The target is peptidase M15A from Hyphomicrobiales bacteria. The site centres on a strand near its C-terminus, where charged side chains mix with tryptophans, and takes in neighbouring loops and helices.

Target sequence: MTLASAPGLARLAPNGLKVQRQTVDVACLKPELVTVLKTMERHFRRPVMVTSGYRSPSYNRKVNGARRSLHMICAAADIQIDGVSKWEIARFARSMPRRGGVGTYCHTTSVHVDVGPERDWNWRCKG

Starting antibody Fv: VH: QVQLVQSGAEVKKPGASVKVSCKASGYTFTDYNIHWVRQAPGQGLEWMGYILPLVGDAKYHQNFKDRVTMTRDTSISTAYMELSRLRSDDTAVYYCARNPSGEEFPYYFAYWGQGTTVTVSS VL: DIVMSQSPSSLSASVGDRVTITCKSSQSLYFSLYKKNFLAWYQQKPGKSPKLLIYWASTRASGVPDRFSGSGSGTDFTLTISSLQPEDFATYYCQQYYSRITFGQGTKLEIK

The two are predicted to dock like this:
Amino acid sequence: MTLASAPGLARLAPNGLKVQRQTVDVACLKPELVTVLKTMERHFRRPVMVTSGYRSPSYNRKVNGARRSLHMICAAADIQIDGVSKWEIARFARSMPRRGGVGTYCHTTSVHVDVGPERDWNWRCKG
Amino acid sequence: QVQLVQSGAEVKKPGASVKVSCKASGYTFTDYNIHWVRQAPGQGLEWMGYILPLVGDAKYHQNFKDRVTMTRDTSISTAYMELSRLRSDDTAVYYCARNPSGEEFPYYFAYWGQGTTVTVSS
Amino acid sequence: DIVMSQSPSSLSASVGDRVTITCKSSQSLYFSLYKKNFLAWYQQKPGKSPKLLIYWASTRASGVPDRFSGSGSGTDFTLTISSLQPEDFATYYCQQYYSRITFGQGTKLEIK
Repeated sequence: MTLASAPGLARLAPNGLKVQRQTVDVACLKPELVTVLKTMERHFRRPVMVTSGYRSPSYNRKVNGARRSLHMICAAADIQIDGVSKWEIARFARSMPRRGGVGTYCHTTSVHVDVGPERDWNWRCKG
Repeated sequence: QVQLVQSGAEVKKPGASVKVSCKASGYTFTDYNIHWVRQAPGQGLEWMGYILPLVGDAKYHQNFKDRVTMTRDTSISTAYMELSRLRSDDTAVYYCARNPSGEEFPYYFAYWGQGTTVTVSS
Repeated sequence: DIVMSQSPSSLSASVGDRVTITCKSSQSLYFSLYKKNFLAWYQQKPGKSPKLLIYWASTRASGVPDRFSGSGSGTDFTLTISSLQPEDFATYYCQQYYSRITFGQGTKLEIK
């Protein structure tokens, strides 16, 4: 699903994934995860934009990521889909067969999707 | 001081429905999933499903899918489990339980309600 | 569902004894990306809710005495009580959380 870039922001990585910024690293993402994201693109008929892909251990600490975050082993992505709410994205991701973890966060429109064990969360704002 | 406090014991006839409540306190209700687990007399623990309180979506074990409904009321931090078309083998203690939240905290349960005894007898 | 089989179904022991309870799963609970087994142990006394003892097969939950330990990997797991105390007479359950949730059938530990 390669579409013409929106002016100024859209990027297509070599594996065909749209990234929010040039620094979002999707190169190592496991094929299983890429397949999940491409299935979501087909379902919503819109590009999936990755807002966070691989995170180095030091970067994961900087952004307060989980100690055993699957982002650090290329097994997770935070995503957005233009015109689709995070609630719709999460609901579809949670309905997929053999799906992994799916989480939402109160202050972002991104949804976490991974290829680990089935888990669901909706994370609160810092209190 | 996380607490899950459940509604009181129920006696029902076969064919009826029962709705058990689980009131949460000591934490942000919508941040954690609520699971339901039952235990027939002298038997082990049987997982029934869970609800995501923030969005209201539920996931059910296949054995209960056509008879169970899990809901919540976020304004009073309360989860509900309703089981319909009751039979005598639904006699059990019904527990609510909370799993950890977040990416790496899978479904094990440090916090349980006190249990609600449901007796189904003709 | 992943089937969880406990043995023995019951046992009798005296205060001070070392007790082991085993739990076997129908498929591996090891998640290689975490290097962890998705297995928990619970204690349940008559009329009470289950109490979490162990998670990730070997991590003690907060407030659980160090006489309780969990071990094993893959499909074979053990709960050990190193020196049995009067308050430990209860029923013990294993639980997998690798795929959905299933519990073992329980092991009743009785005073001899």

H: and L: mark the antibody's heavy and light chains, each numbered sequentially, and unprefixed residues belong to the target. Every structure and outcome here is a computer prediction, and none was measured.

Problem: H:D31 forms a salt bridge with R124 and hydrogen-bonds to its backbone, while L:K36 sits near the similarly charged R68. What do H:D31Y and L:K36W do?

Solution: Predicted affinity is far lower, and the model cannot place the antibody reliably. Losing the aspartate may outweigh any relief from charge repulsion, though either change could be responsible.

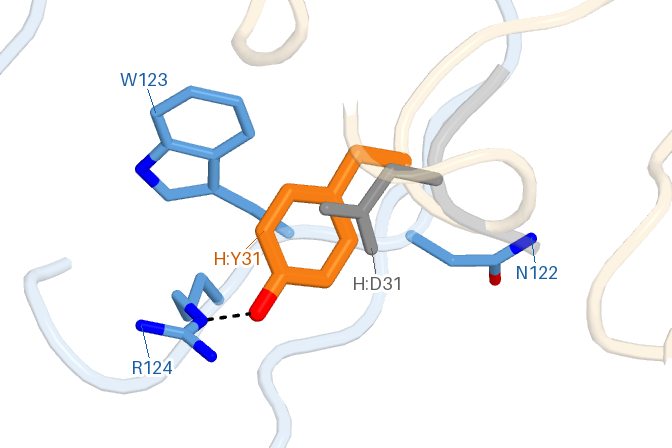
H:D31Y beside N122, W123 and R124, with the old side chain gray, the new one orange and target residues blue. Here and below, any dashes link polar atoms that lie close in one sampled model; the text counts only contacts that most of the models share.

Problem: H:K59 rests against R94, hydrogen-bonds to its backbone and lies near the positive R99. H:G102 grazes W121 and W123. How do H:K59Y and H:G102Y fare?

Solution: The modelled interaction gets weaker. The tyrosines meet R94 and W123, respectively, but the backbone bond disappears and H:E103 loses packing against S69 and H112. Added bulk may disturb the CDR-H3 loop.

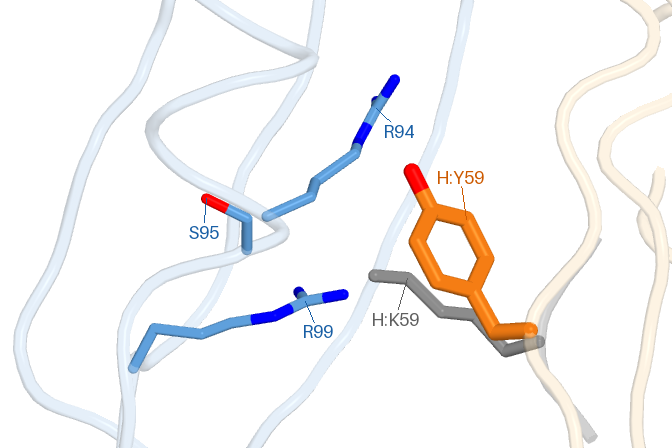
H:K59Y with R94, S95 and R99.

Problem: H:L52 lies against R94 and D120, and L:Y34 against R68 and L70. What follows from H:L52H and L:Y34E?

Solution: This candidate is much less likely to bind, by the model, and has no dependable pose. Both replacements are more polar, which may spoil the packing.

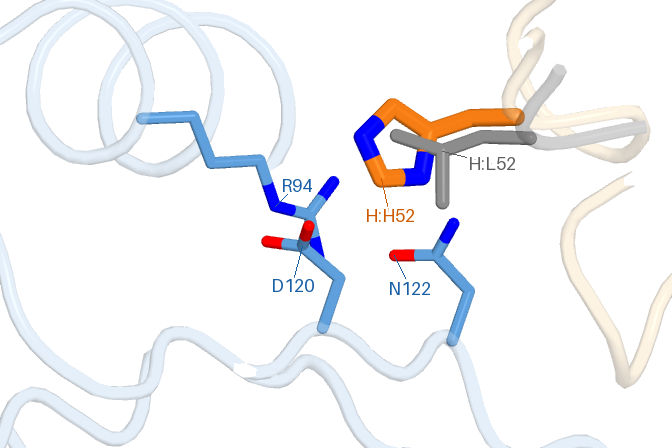
H:L52H with R94, D120 and N122.

Problem: H:D57 makes a salt bridge with R91, and H:F105 has no lasting target contact. What about H:D57Y and H:F105Y?

Solution: Predicted affinity is higher, and this candidate replaces the start as the running best. H:Y57 gives up R91 to lie against R94 and hydrogen-bond to R99, while H:Y105 skims R119. In CDR-H1, H:D31 and H:Y32 gain contact with W123. Tyrosine plausibly suits the arginines by offering both a flat ring and a hydroxyl, but neither change is tested alone.

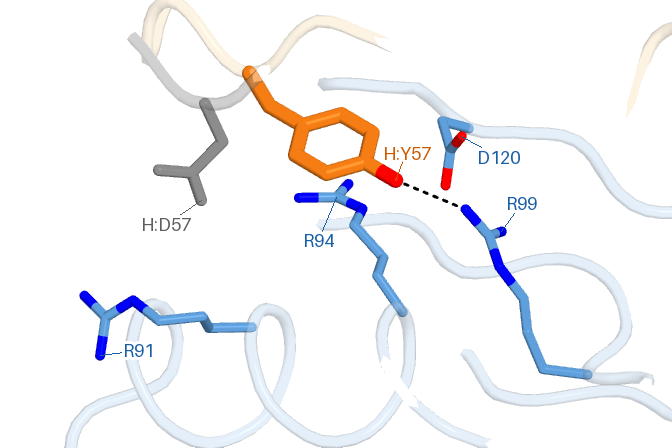
H:D57Y among R91, R94, R99 and D120.

Problem: H:Y32 contacts W123, H:Y107 leans on R119 and hydrogen-bonds to the D120 backbone, and L:L33 touches K30 and I73. What happens with H:Y32W, H:Y107F and L:L33K?

Solution: Binding becomes less likely, by the model. All three keep their packing partners and L:K33 adds A75, but phenylalanine cannot make the D120 bond. Placing a lysine beside the positive K30 may be part of the cost.

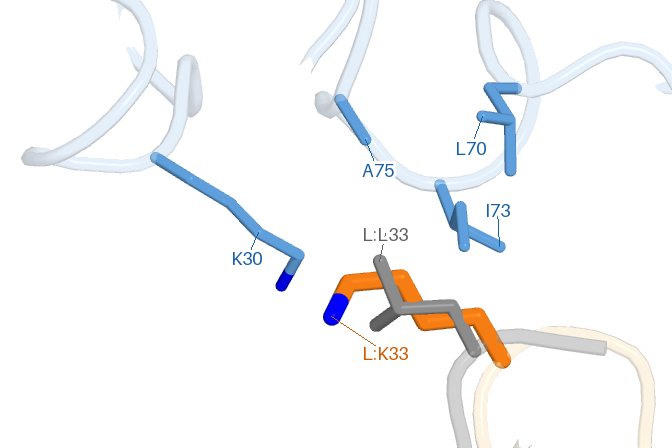
L:L33K with K30, L70, I73 and A75.

Problem: H:Y57 engages R94 and R99, and H:P106 brushes R119. H:E103 now touches A66, W121 and W123 and hydrogen-bonds to the target's Y105. Where do H:Y57V, H:E103L and H:P106E lead?

Solution: The modelled interaction gets much weaker, leaving no trustworthy structure. Removing two hydrogen-bonding groups and a loop-stiffening proline may be too much at once.

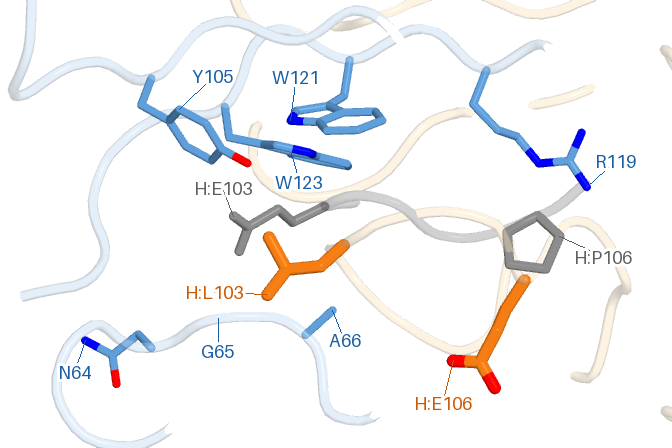
H:E103L and H:P106E with the target's A66, Y105, R119, W121 and W123.

Problem: H:G56 has no stable partner, H:E103 sits against A66, Y105 and the two tryptophans, and L:Y34 covers R68 and L70. What do H:G56S, H:E103G and L:Y34L bring?

Solution: Predicted affinity rises, and all three changes enter the running best. H:S56 stays clear of the target, H:G103 only grazes the tryptophans, and L:L34 keeps both partners. New hydrogen bonds link H:Y105 to the R67 backbone and the H:T30 backbone to N122. Glycine's flexibility may help CDR-H3 settle, although its contribution is not isolated.

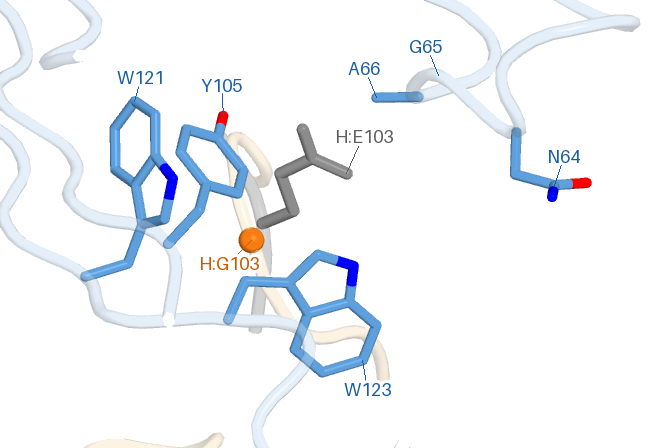
H:E103G with the target's A66, Y105, W121 and W123.

Problem: H:E104 now fills a pocket lined by A66, S69, H112 and W121, hydrogen-bonding to S69 and the L70 backbone. H:L52 touches D120 and W121, and H:Y105 meets A66 and R67. How does a candidate with H:L52G, H:E104T and H:Y105W do?

Solution: It is far less likely to bind, by the model, which settles on no clear arrangement. Threonine is probably too short to replace the glutamate, and glycine has no side chain to pack.

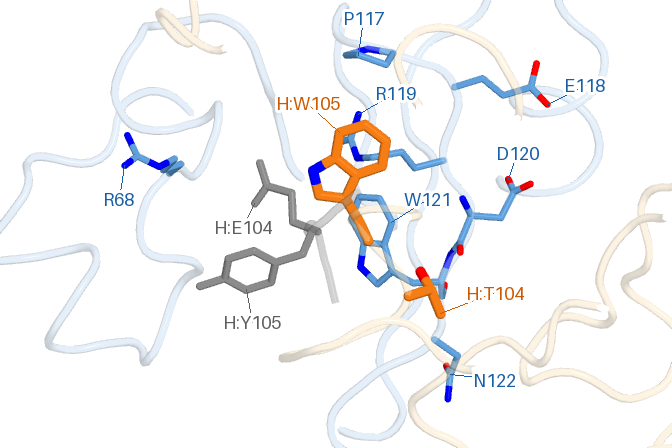
H:E104T and H:Y105W laid onto the earlier design's pose, with R68, R119 and W121.

Problem: H:L54 touches W87 and N122, H:G102 skims W123, and H:Y107 holds R119 and the D120 backbone. What is the effect of H:L54K, H:G102Y and H:Y107F?

Solution: Predicted affinity is about the same, so the running best stands. H:K54 keeps its partners and adds C106, H:Y102 lies against W123, and H:F107 retains R119. Hydrogen bonds from H:107 to D120 and from H:E104 to S69 vanish, so gains and losses may cancel.

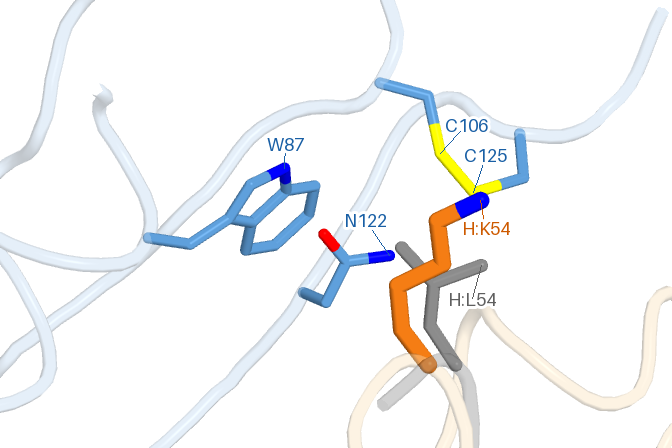
H:L54K with W87, C106, N122 and C125.

Problem: H:D31 hydrogen-bonds to the backbone of R124 and C125, H:N33 to that of D120, and H:E104 occupies its pocket. What comes of H:D31E, H:N33M and H:E104N?

Solution: Predicted affinity drops steeply. H:E31 preserves its contacts, but H:M33 trades a hydrogen bond for packing. H:N104 reaches only R119 and W121, losing A66, S69, L70 and H112. The lost polar contacts are a likely cause, suggesting that the pocket needs glutamate's length or charge.

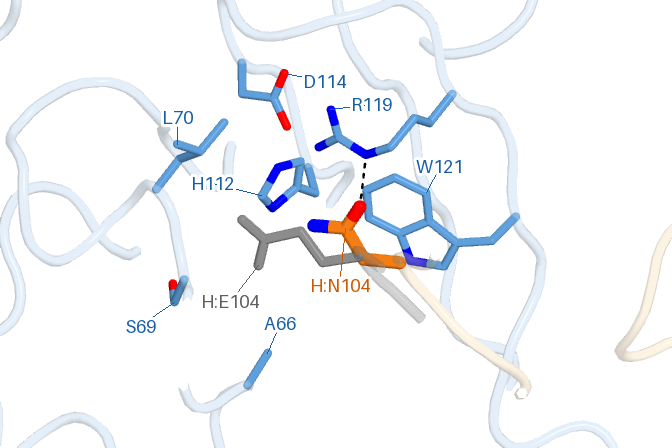
H:E104N with S69, L70, H112, R119 and W121.

Problem: H:E104 sits in that pocket, H:Y105 contacts A66 and R67, and H:Y107 contacts R119 and D120. What if the changes are H:E104V, H:Y105W and H:Y107K?

Solution: The modelled interaction is far weaker, with no reliable placement. Valine cannot reproduce the glutamate's side-chain hydrogen bonds, and lysine may repel R119.

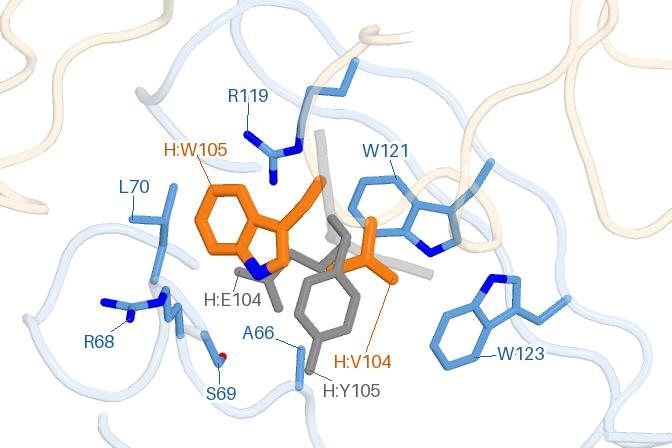
H:E104V and H:Y105W with A66, R68, S69, R119 and W121.

Problem: H:Y50 hydrogen-bonds to D120. H:L52 and H:Y57 also touch it, along with W121 and R94, respectively. How do H:Y50A, H:L52R and H:Y57W compare?

Solution: Predicted affinity is lower. H:W57 keeps the same partners, but H:A50 falls out of contact. H:R52 gains a hydrogen bond to T104 while bringing positive charge near R94. That repulsion and the lost D120 bond probably outweigh the gain.

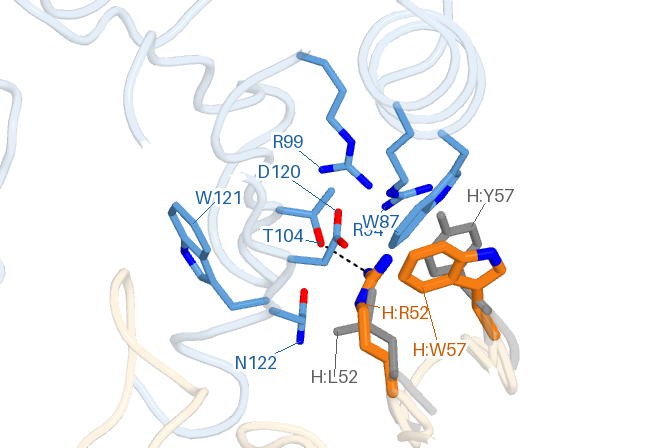
H:L52R and H:Y57W with R94, R99, T104 and D120.

Problem: H:D31 touches W123 and bonds to the backbone of R124 and C125, while H:Y107 spans R119 and D120. What do H:D31W and H:Y107D yield?

Solution: The candidate is less likely to bind, by the model. H:W31 lies along W123 to C125 but keeps only the C125 hydrogen bond, and H:D107 loses steady contact. Aspartate might seem a natural partner for R119, but it may be too short and polar to pack here.

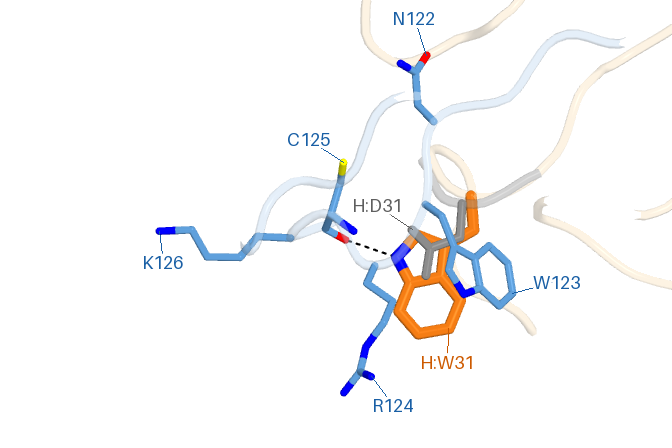
H:D31W with W123, R124, C125 and K126.

Problem: H:Y107 still contacts R119 and D120, L:R100 brushes E118, and L:I101 has no consistent target contact. What results from H:Y107L, L:R100L and L:I101Y?

Solution: The modelled interaction gets stronger, giving a new running best. H:L107 rests on R119 without the D120 bond, L:L100 still only skims E118, and L:Y101 stays off the target. Elsewhere, H:E104 gains a salt bridge with R119, and H:Y105 moves its hydrogen bond from the R67 backbone to that of R68. The benefit may be indirect, through repacking of the loops, and no single change can take the credit.

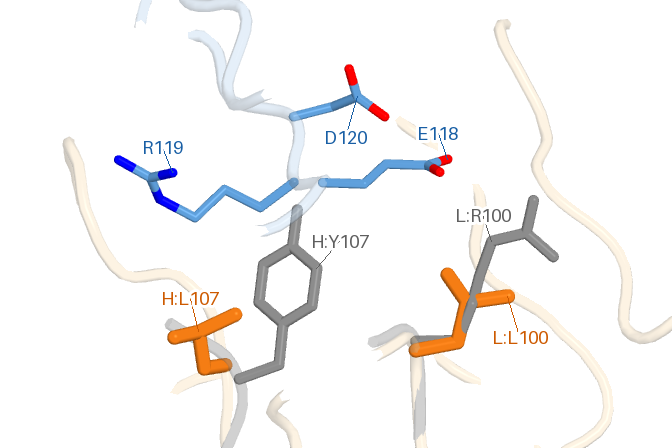
H:Y107L and L:R100L with E118, R119 and D120.

Problem: H:Y32 lies against W123, H:G103 grazes W121 and W123, and H:L107 touches R119. How do H:Y32N, H:G103W and H:L107E turn out?

Solution: Predicted affinity falls sharply, and no convincing complex emerges. Tryptophan may crowd the loop, while the other changes remove nonpolar packing surface.

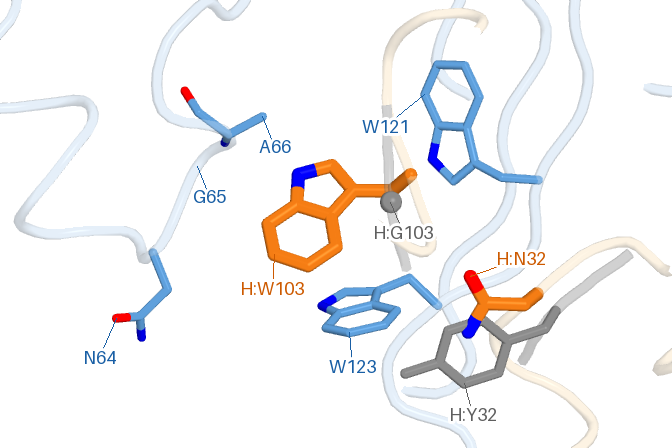
H:G103W and H:Y32N with A66, W121 and W123.

The overall best carries H:G56S, H:D57Y, H:E103G, H:F105Y, H:Y107L, L:Y34L, L:R100L and L:I101Y. Its predicted affinity is far higher than the starting design's, and its interface is confidently modelled.

Final sequence: VH: QVQLVQSGAEVKKPGASVKVSCKASGYTFTDYNIHWVRQAPGQGLEWMGYILPLVSYAKYHQNFKDRVTMTRDTSISTAYMELSRLRSDDTAVYYCARNPSGGEYPLYFAYWGQGTTVTVSS VL: DIVMSQSPSSLSASVGDRVTITCKSSQSLYFSLLKKNFLAWYQQKPGKSPKLLIYWASTRASGVPDRFSGSGSGTDFTLTISSLQPEDFATYYCQQYYSLYTFGQGTKLEIK

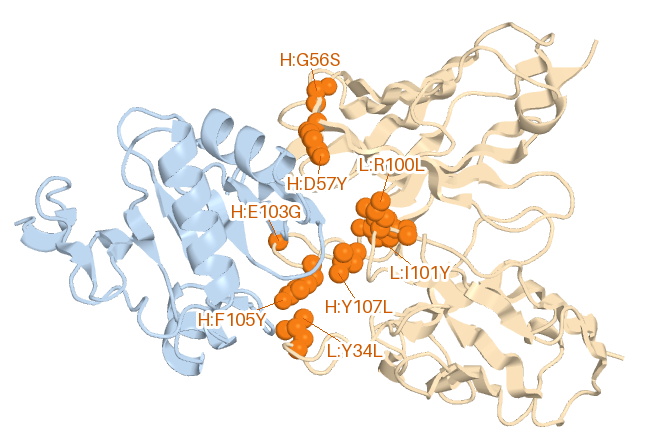
The final complex, with the target pale blue, the antibody pale orange and side chains that differ from the start as orange spheres.

The predictions favor a binder that follows the target from R119 to C125 with well-placed hydrogen bonds. Glutamate at H:104 fills the pocket by S69 and H112 and pairs with R119, and every candidate replacing it fares far worse. H:D31 and H:N33 supply short polar side chains for the target's backbone, and H:Y50 offers a hydroxyl to D120.

Around these, the predictions favor tyrosines against arginines at H:57 and H:105, an aromatic ring against W123 at H:32, glycine at H:103, and leucines for packing at H:52, H:107 and L:34. They argue against bulky nonpolar groups at H:103, aromatics at H:31, charge at H:107, and positive side chains beside R94 or K30. Because the changes always come in groups, each of these preferences remains an inference.